A phenylalanine ringed by leucines and isoleucines lay at the heart of a largely helical site on the target, a DUF6572 domain-containing protein from Cohnella. The binder was a nanobody. Every structure and every change in binding described here came from prediction rather than measurement.

Target sequence: MSISESNVVDFIGTDRNENKVYLSISDHLGWTEAEEYNHLLLLQEKLNTYIEFVKSGQIYEDYPDACDKKIEIVLYSKFEISPIVREFLTRAEGFLRELGITLNQITKSE

Starting nanobody: EVQLVESGGGLVQPGGSLRLSCAASGVTSNVLAVGWFRQAPGKGREFVATHGDLEDYERTNYADSVKGRFTISRDNAGNSVYLQMNSLRAEDTAVYYCLFVLYTLSPRINLIFYWGQGTQVTVSS

In silico complex, binder last:
């Protein structure tokens, strides 16, 4: 499951030590100039799907252990993000924080 | 409702310069990025330059083929973007399109792409 499947949550995990639930996006796509604008549209759709999963309460029905935990969305990118993607994530992070959701991005170069 | 007006294209000799302008009207959403793409006959649309807008910083990015020769700039007050093209070469011949990427965040994250109609740049001796 990955960013190409915009209507699914790729992975959900918990961190017992930090009282957190992680919603992960697996992003295997490149950020070349030819690709990055379409890639942004896929990322937008994926984020909206994750937001609905949380705001609808579906997360708590599917994973009762998520109740009363902090929710963090983690974008795992195979490739280093471009400047326009970084700016988009910064704006999305601000919006998500107002909804009580933390957003983080990690490049899987290691 | 958003309208983009491009200008500044034309015919120029190799080594010459042109300045492209793109003015946006009707912008009612935040601008994430502005930029220029180009399309030569028989080829796909190719990235040229972008100018992003972060809260604390401005960012620019250029295609390798134009670095050092082209400069993108932006006038936020008038929602305009410019492309200064110096040391023009035959391979720069193309229709140049400006792009405005707008966004809204509430109630959903929406990106909205507006493309200009294009302006012809021809570099010929």
């Amino acid at each position: 499951m990955s960013i190409s499947e915009s209507n699914v949550v790729d992975f959900i995990g918990t961190d017992r030590n930090e009282n957190k639930v992680y919603l992960s996006i697996s992003d295997h796509l490149g950020w070349t100039e030819a690709e990055e604008y379409n890639h942004l549209l896929l990322l937008q759709e994926k984020l909206n799907t994750y937001i609905e999963f949380v705001k609808s309460g579906q997360i708590y029905e599917d994973y009762p252990d998520a109740c009363d935990k902090k929710i963090e969305i983690v974008l795992y990118s195979k490739f280093e993000i471009s400047p326009i993607v970084r700016e988009f994530l910064t704006r999305a992070e601000g919006f998500l924080r107002e909804l009580g959701i933390t957003l983080n991005q990690i490049t899987k170069s290691e | 409702e958003v309208q983009l007006v491009e200008s500044g294209g034309g015919l120029v000799q190799p080594g010459g310069s042109l300045r492209l302008s793109c003015a946006a009207s009707g912008v009612t959403s935040n601008v994430l990025a502005v930029g220029w793409f180009r399309q030569a006959p028989g080829k796909g649309r190719e990235f040229v330059a972008t100018h992003g807008d972060l809260e604390d910083y401005e960012r620019t990015n250029y295609a390798d083929s134009v670095k050092g020769r082209f400069t993108i700039s932006r006038d936020n007050a008038g929602n305009s973007v410019y492309l200064q093209m110096n040391s023009l070469r035959a391979e720069d011949t193309a229709v140049y399109y400006c792009l405005f990427v707008l966004y809204t965040l509430s109630p959903r994250i929406n990106l909205i792409f507006y493309w200009g109609q294009g302006t012809q740049v021809t570099v010929s001796s």

Residues are numbered sequentially along each chain, not by an antibody scheme. That phenylalanine, the target's Phe88, met the binder's Leu32 from CDR1 and Ile109 and Leu111 from CDR3.

The first mutation, Y103L, was predicted to favor complex formation relative to the starting nanobody. In CDR3, Tyr103 had rested against the target's Arg91 and hydrogen-bonded to it. Leucine gave up that bond but touched both Arg91 and Phe88, while the backbone of the binder's Val31 gained a hydrogen bond to Arg91. The smaller, nonpolar side chain probably fitted this spot better. This variant became the parent sequence, the base for further mutations.

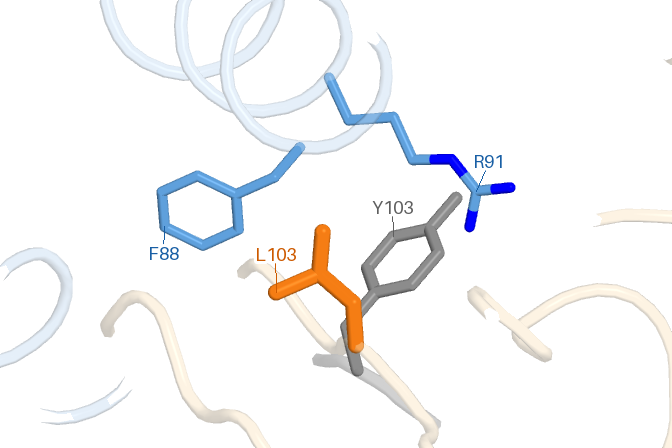
Y103L beside the target's Phe88 and Arg91, with the old side chain gray, the new one orange and target residues blue. Throughout, dashed lines are the polar contacts of just the one model drawn; the discussion ignores those that don't recur across predictions.

V34A rendered the binder neither more nor less potent in predicted binding. Neither valine nor alanine at this CDR1 position kept up any contact with the target, which may explain the indifference. The parent sequence retained valine.

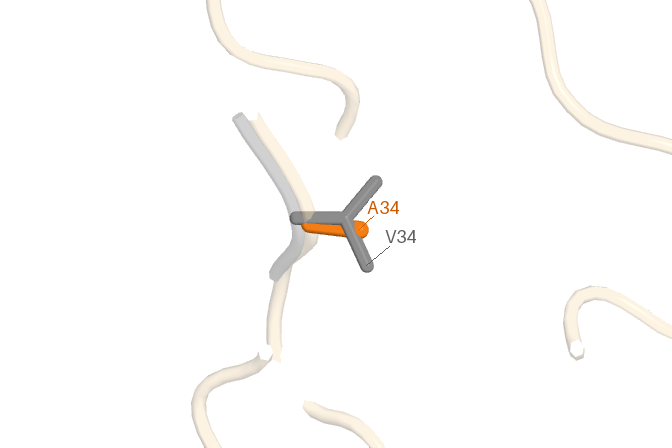
V34A, with no target residue near enough to be drawn.

Binding-wise, the L103S variant was computed to be severely impaired. It could not be placed reliably on the target, so its contacts were unknown. Small, polar serine presumably could not cover the target's Phe88 and Arg91 as leucine had.

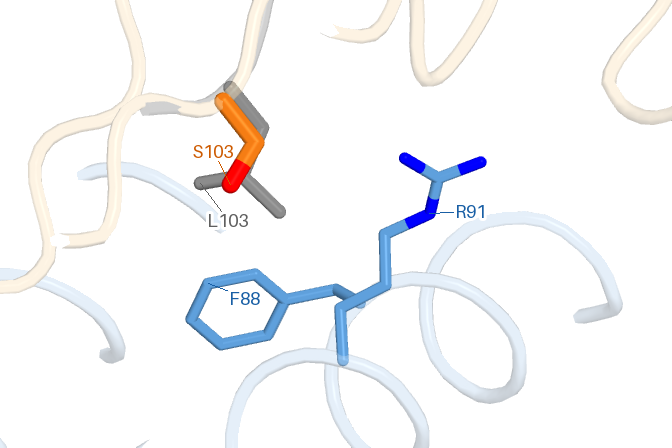
L103S with the target's Phe88 and Arg91.

Relative to the parent sequence, N30E seemed to disfavor complex formation in the model. Asn30 in CDR1 had only grazed the target's Arg91, whereas glutamate lay against it and formed a salt bridge. However, the binder's Asp53 lost the bridge it made to Arg91 in the parent sequence. The two carboxylates may have competed for one partner.

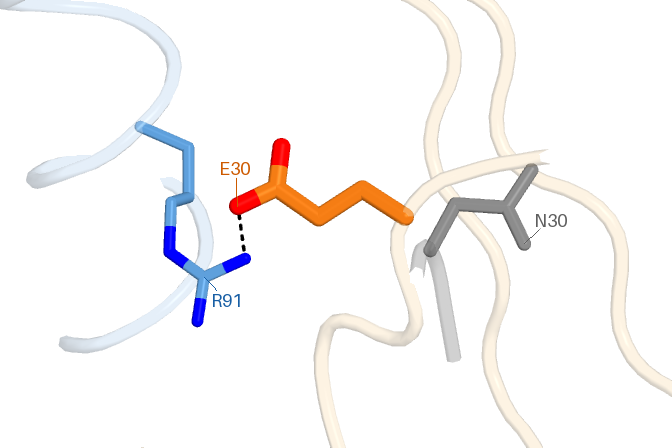
N30E with the target's Arg91.

N110I made the nanobody a less potent binder in the prediction. Both asparagine and isoleucine at this CDR3 position merely brushed the target's Gln44, so the local contacts offered no explanation. Elsewhere, the salt bridge from the binder's Asp53 to the target's Arg91 disappeared again, suggesting an indirect effect.

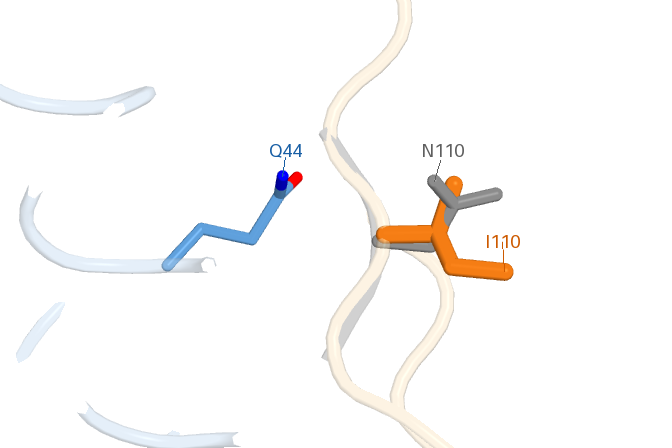
N110I with the target's Gln44.

In modelled binding, the L105P variant was greatly impaired. Leu105 in CDR3 had leaned on the target's Arg91 and Phe95, and with proline no dependable arrangement of the complex emerged. Proline has less reach and restricts the backbone, and either property could have been responsible.

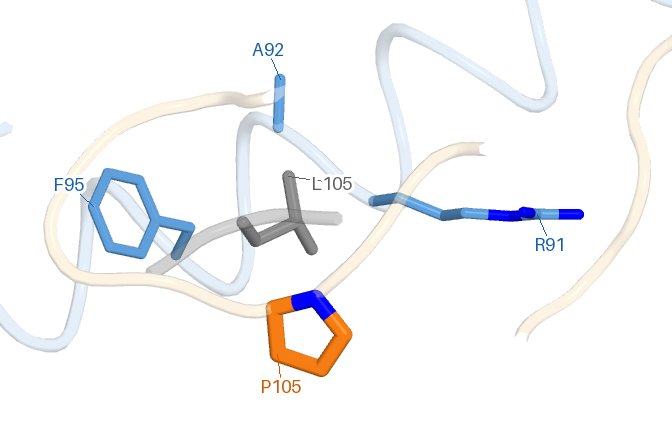
L105P with the target's Arg91, Ala92 and Phe95.

Compared with the parent sequence, P107Y appeared to leave predicted complex formation unaffected. Tyrosine, like proline before it, only skimmed the target's Lys55 and Phe95. The large ring apparently found nothing more to grip from this part of CDR3, and it was not carried forward.

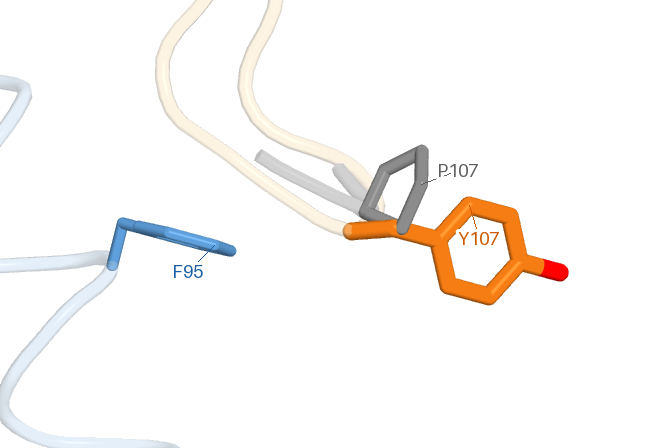
P107Y with the target's Phe95.

Together, L32Q, L105Q and R108Y were predicted to render the binder far less potent. In the parent sequence, Leu32 had covered the target's Ile84, Glu87 and Phe88, and Leu105 its Arg91 and Phe95. Arg108 in CDR3 had paired with the target's Glu45 and touched Asn48. The variant had no trustworthy placement. Making two hydrophobic contacts polar while removing a salt bridge was plausibly too much, though no single mutation could be blamed.

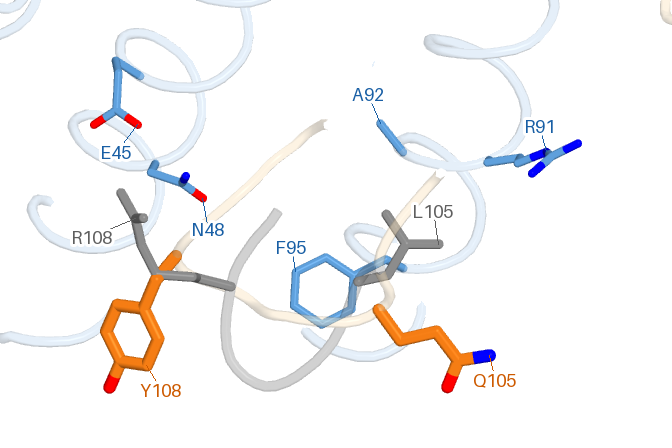
R108Y and L105Q, laid onto the parent's pose, with the target's Glu45, Asn48, Arg91, Ala92 and Phe95.

For the variant combining A33P, T50E and L111Y, expected binding was badly impaired. The binder's Leu111 had nestled among the target's Leu40, Leu41, Gln44 and Phe88, with a backbone hydrogen bond to Gln44. The nanobody now sat differently, with Tyr111 against the target's Met1 and Phe11 and bonded backbone to backbone with Asp10 and Ile12. Binder position 33 lost the target's Ile84, and position 50 its faint touch on Tyr37. Tyrosine may have been too bulky for the original niche, but its effect was not isolated.

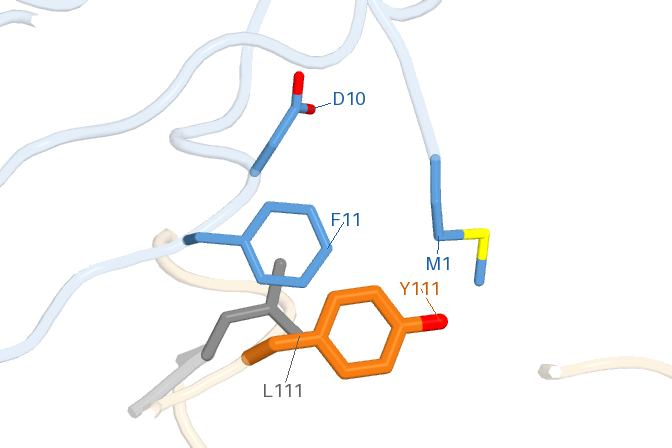
L111Y, with the old binder laid onto the new pose, beside the target's Met1, Asp10 and Phe11.

Relative to the parent sequence, V31I, A33S and D53R were jointly computed to favor complex formation. In CDR1, Ile31 kept the backbone hydrogen bond to the target's Arg91, and Ser33 stayed against its Ile84. In CDR2, Asp53 had bridged to Arg91 but also sat near the target's negatively charged Glu87. Arg53 instead made a backbone hydrogen bond to Arg91, and its neighbor Leu54 settled onto Glu87. Relief of charge repulsion may have outweighed the lost bridge, although the credit belonged to the set. All three mutations entered the parent sequence.

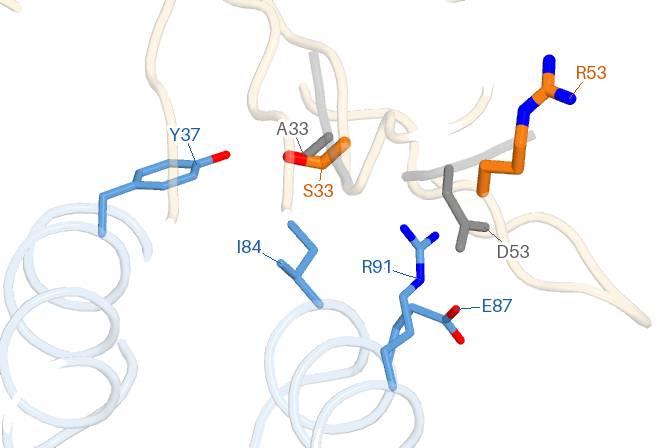
D53R and A33S with the target's Tyr37, Ile84, Glu87 and Arg91.

L32Y, S33G and R59S left the binder much less potent in the model. Tyr32 kept leucine's partners, reached the target's Leu40 and hydrogen-bonded to the backbone of its Ile84. Meanwhile, Gly33 lost contact with Ile84, and Ser59 in CDR2 gave up arginine's hold on the target's Pro83. Those losses, or strain from accommodating the ring, may have outweighed the added contacts.

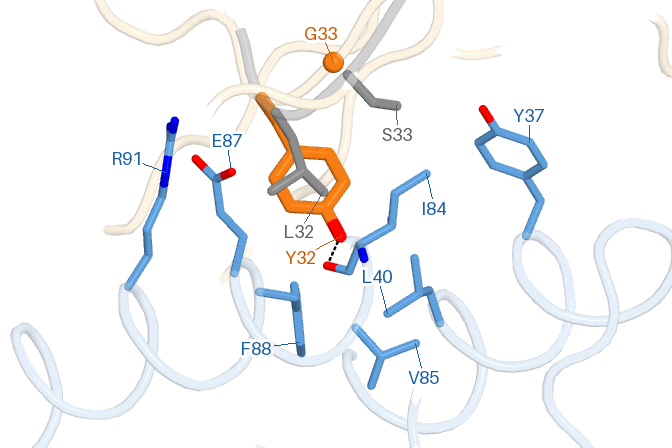
L32Y and S33G with the target's Tyr37, Leu40, Ile84, Glu87 and Phe88 among the residues drawn.

As for predicted binding, the variant carrying T50S, I109V and N110G was impaired. Val109 preserved isoleucine's contacts with the target's Gln44, Phe88 and Phe95 and the backbone hydrogen bond to Asn48, but no longer reached Leu47 or Ile51. Ser50 lost only a glancing contact with the target's Ile84, and Gly110 still brushed Gln44. An underfilled hydrophobic pocket was one possible cause, and a loop loosened by glycine was another.

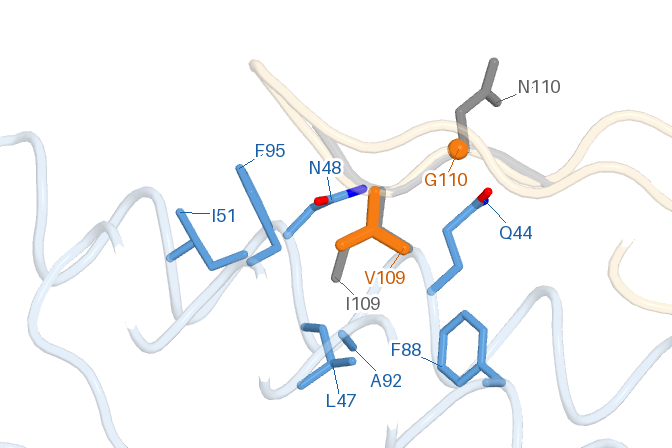
I109V and N110G with the target's Gln44, Leu47, Asn48, Ile51, Phe88, Ala92 and Phe95.

Against the parent sequence, L32E, T50E and R108N were predicted to strongly disfavor complex formation. Glu32 lost leucine's close fit, only grazing the target's Glu87, Phe88 and Arg91. Glu50 in CDR2 met the target's Ile84 and hydrogen-bonded to Tyr37, but brought its charge near Glu33 and Glu36. Asn108 still touched the target's Asn48 without bridging to Glu45. The binder's Ile31, Leu54 and Leu111 also lost contacts. Added negative charge probably suited this glutamate-lined surface poorly.

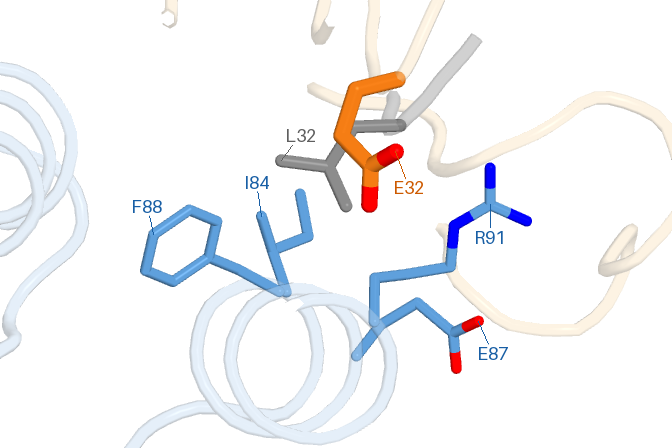
L32E in the triple variant, with the target's Ile84, Glu87, Phe88 and Arg91.

L32E alone rendered the binder far less potent in computed binding. Glutamate left the target's Ile84 and Phe88 for a salt bridge with Arg91, close to the like charge of Glu87. The nanobody shifted: its Arg53 and Phe113 gained contacts, but Ile31 lost its hydrogen bond, and Ser33 and framework Phe47 came away from the target's Ile84 and Glu33, respectively. This mutation was thus sufficient for a large predicted loss, suggesting that a salt bridge could not replace hydrophobic packing here.

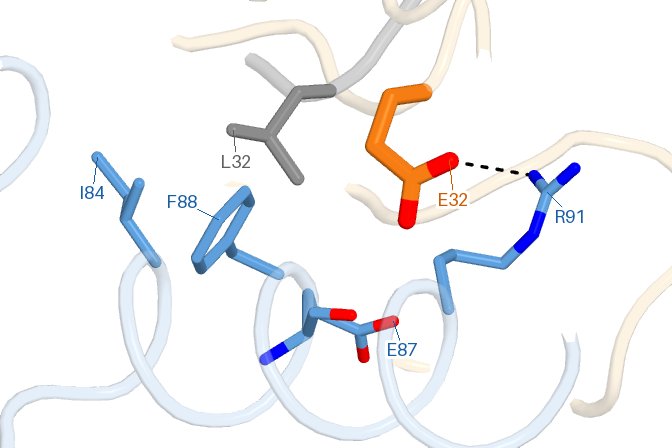
L32E alone, with the target's Ile84, Glu87, Phe88 and Arg91.

Binding-wise, the N110L variant was predicted to be heavily impaired. Leucine, like asparagine, hardly touched the target's Gln44, so the contacts did not account for the result. Since every variant replacing Asn110 fared worse, asparagine may have supported the shape of CDR3.

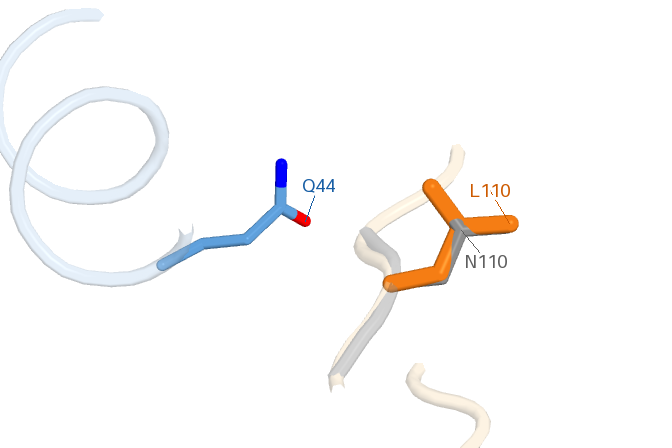
N110L with the target's Gln44.

Relative to the parent sequence, G52V seemed to favor complex formation in the model. Gly52 in CDR2 had made no lasting contact, whereas valine rested on the target's Pro83 and Ile84. A compact hydrophobic side chain likely filled vacant space over this nonpolar patch, and the mutation was kept.

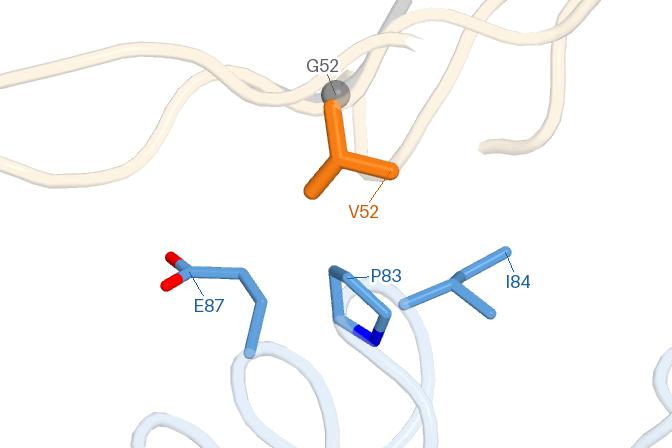
G52V with the target's Pro83, Ile84 and Glu87.

The best design overall carried V31I, A33S, G52V, D53R and Y103L. It was predicted to bind far better than the starting nanobody, with a confidently modelled interface.

Final sequence: EVQLVESGGGLVQPGGSLRLSCAASGVTSNILSVGWFRQAPGKGREFVATHVRLEDYERTNYADSVKGRFTISRDNAGNSVYLQMNSLRAEDTAVYYCLFVLLTLSPRINLIFYWGQGTQVTVSS

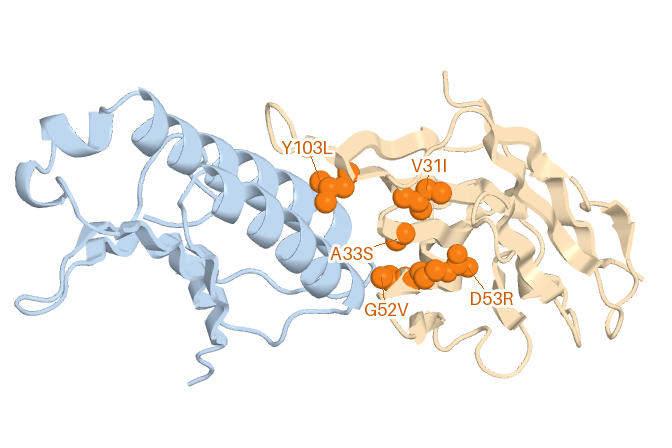
The whole final complex, with the target pale blue, the binder pale orange and side chains that differ from the start as orange spheres.

The predictions favored a binder that covered the target's Phe88 and its hydrophobic neighbors with aliphatic side chains: leucine at 32, 103, 105 and 111, isoleucine at 109, and valine at 52 over Pro83 and Ile84. The binder's Phe37, Leu99, Val101 and Phe113, never mutated, surrounded the target's Tyr37. Polar contacts included backbone hydrogen bonds from binder positions 31, 109 and 111, and a salt bridge from Arg108 to the target's Glu45. The best design also kept Asn110 and had arginine in place of aspartate at 53.

The predictions argued against glutamate at binder positions 30 and 32, serine at 103, proline at 105 and hydrophobic replacements for Asn110. Glutamate at 50, valine at 109 and tyrosine at 32 or 111 were also suspect, though tested only in combinations. Overall, they preferred well-fitted nonpolar contact to new salt bridges with the target's Arg91.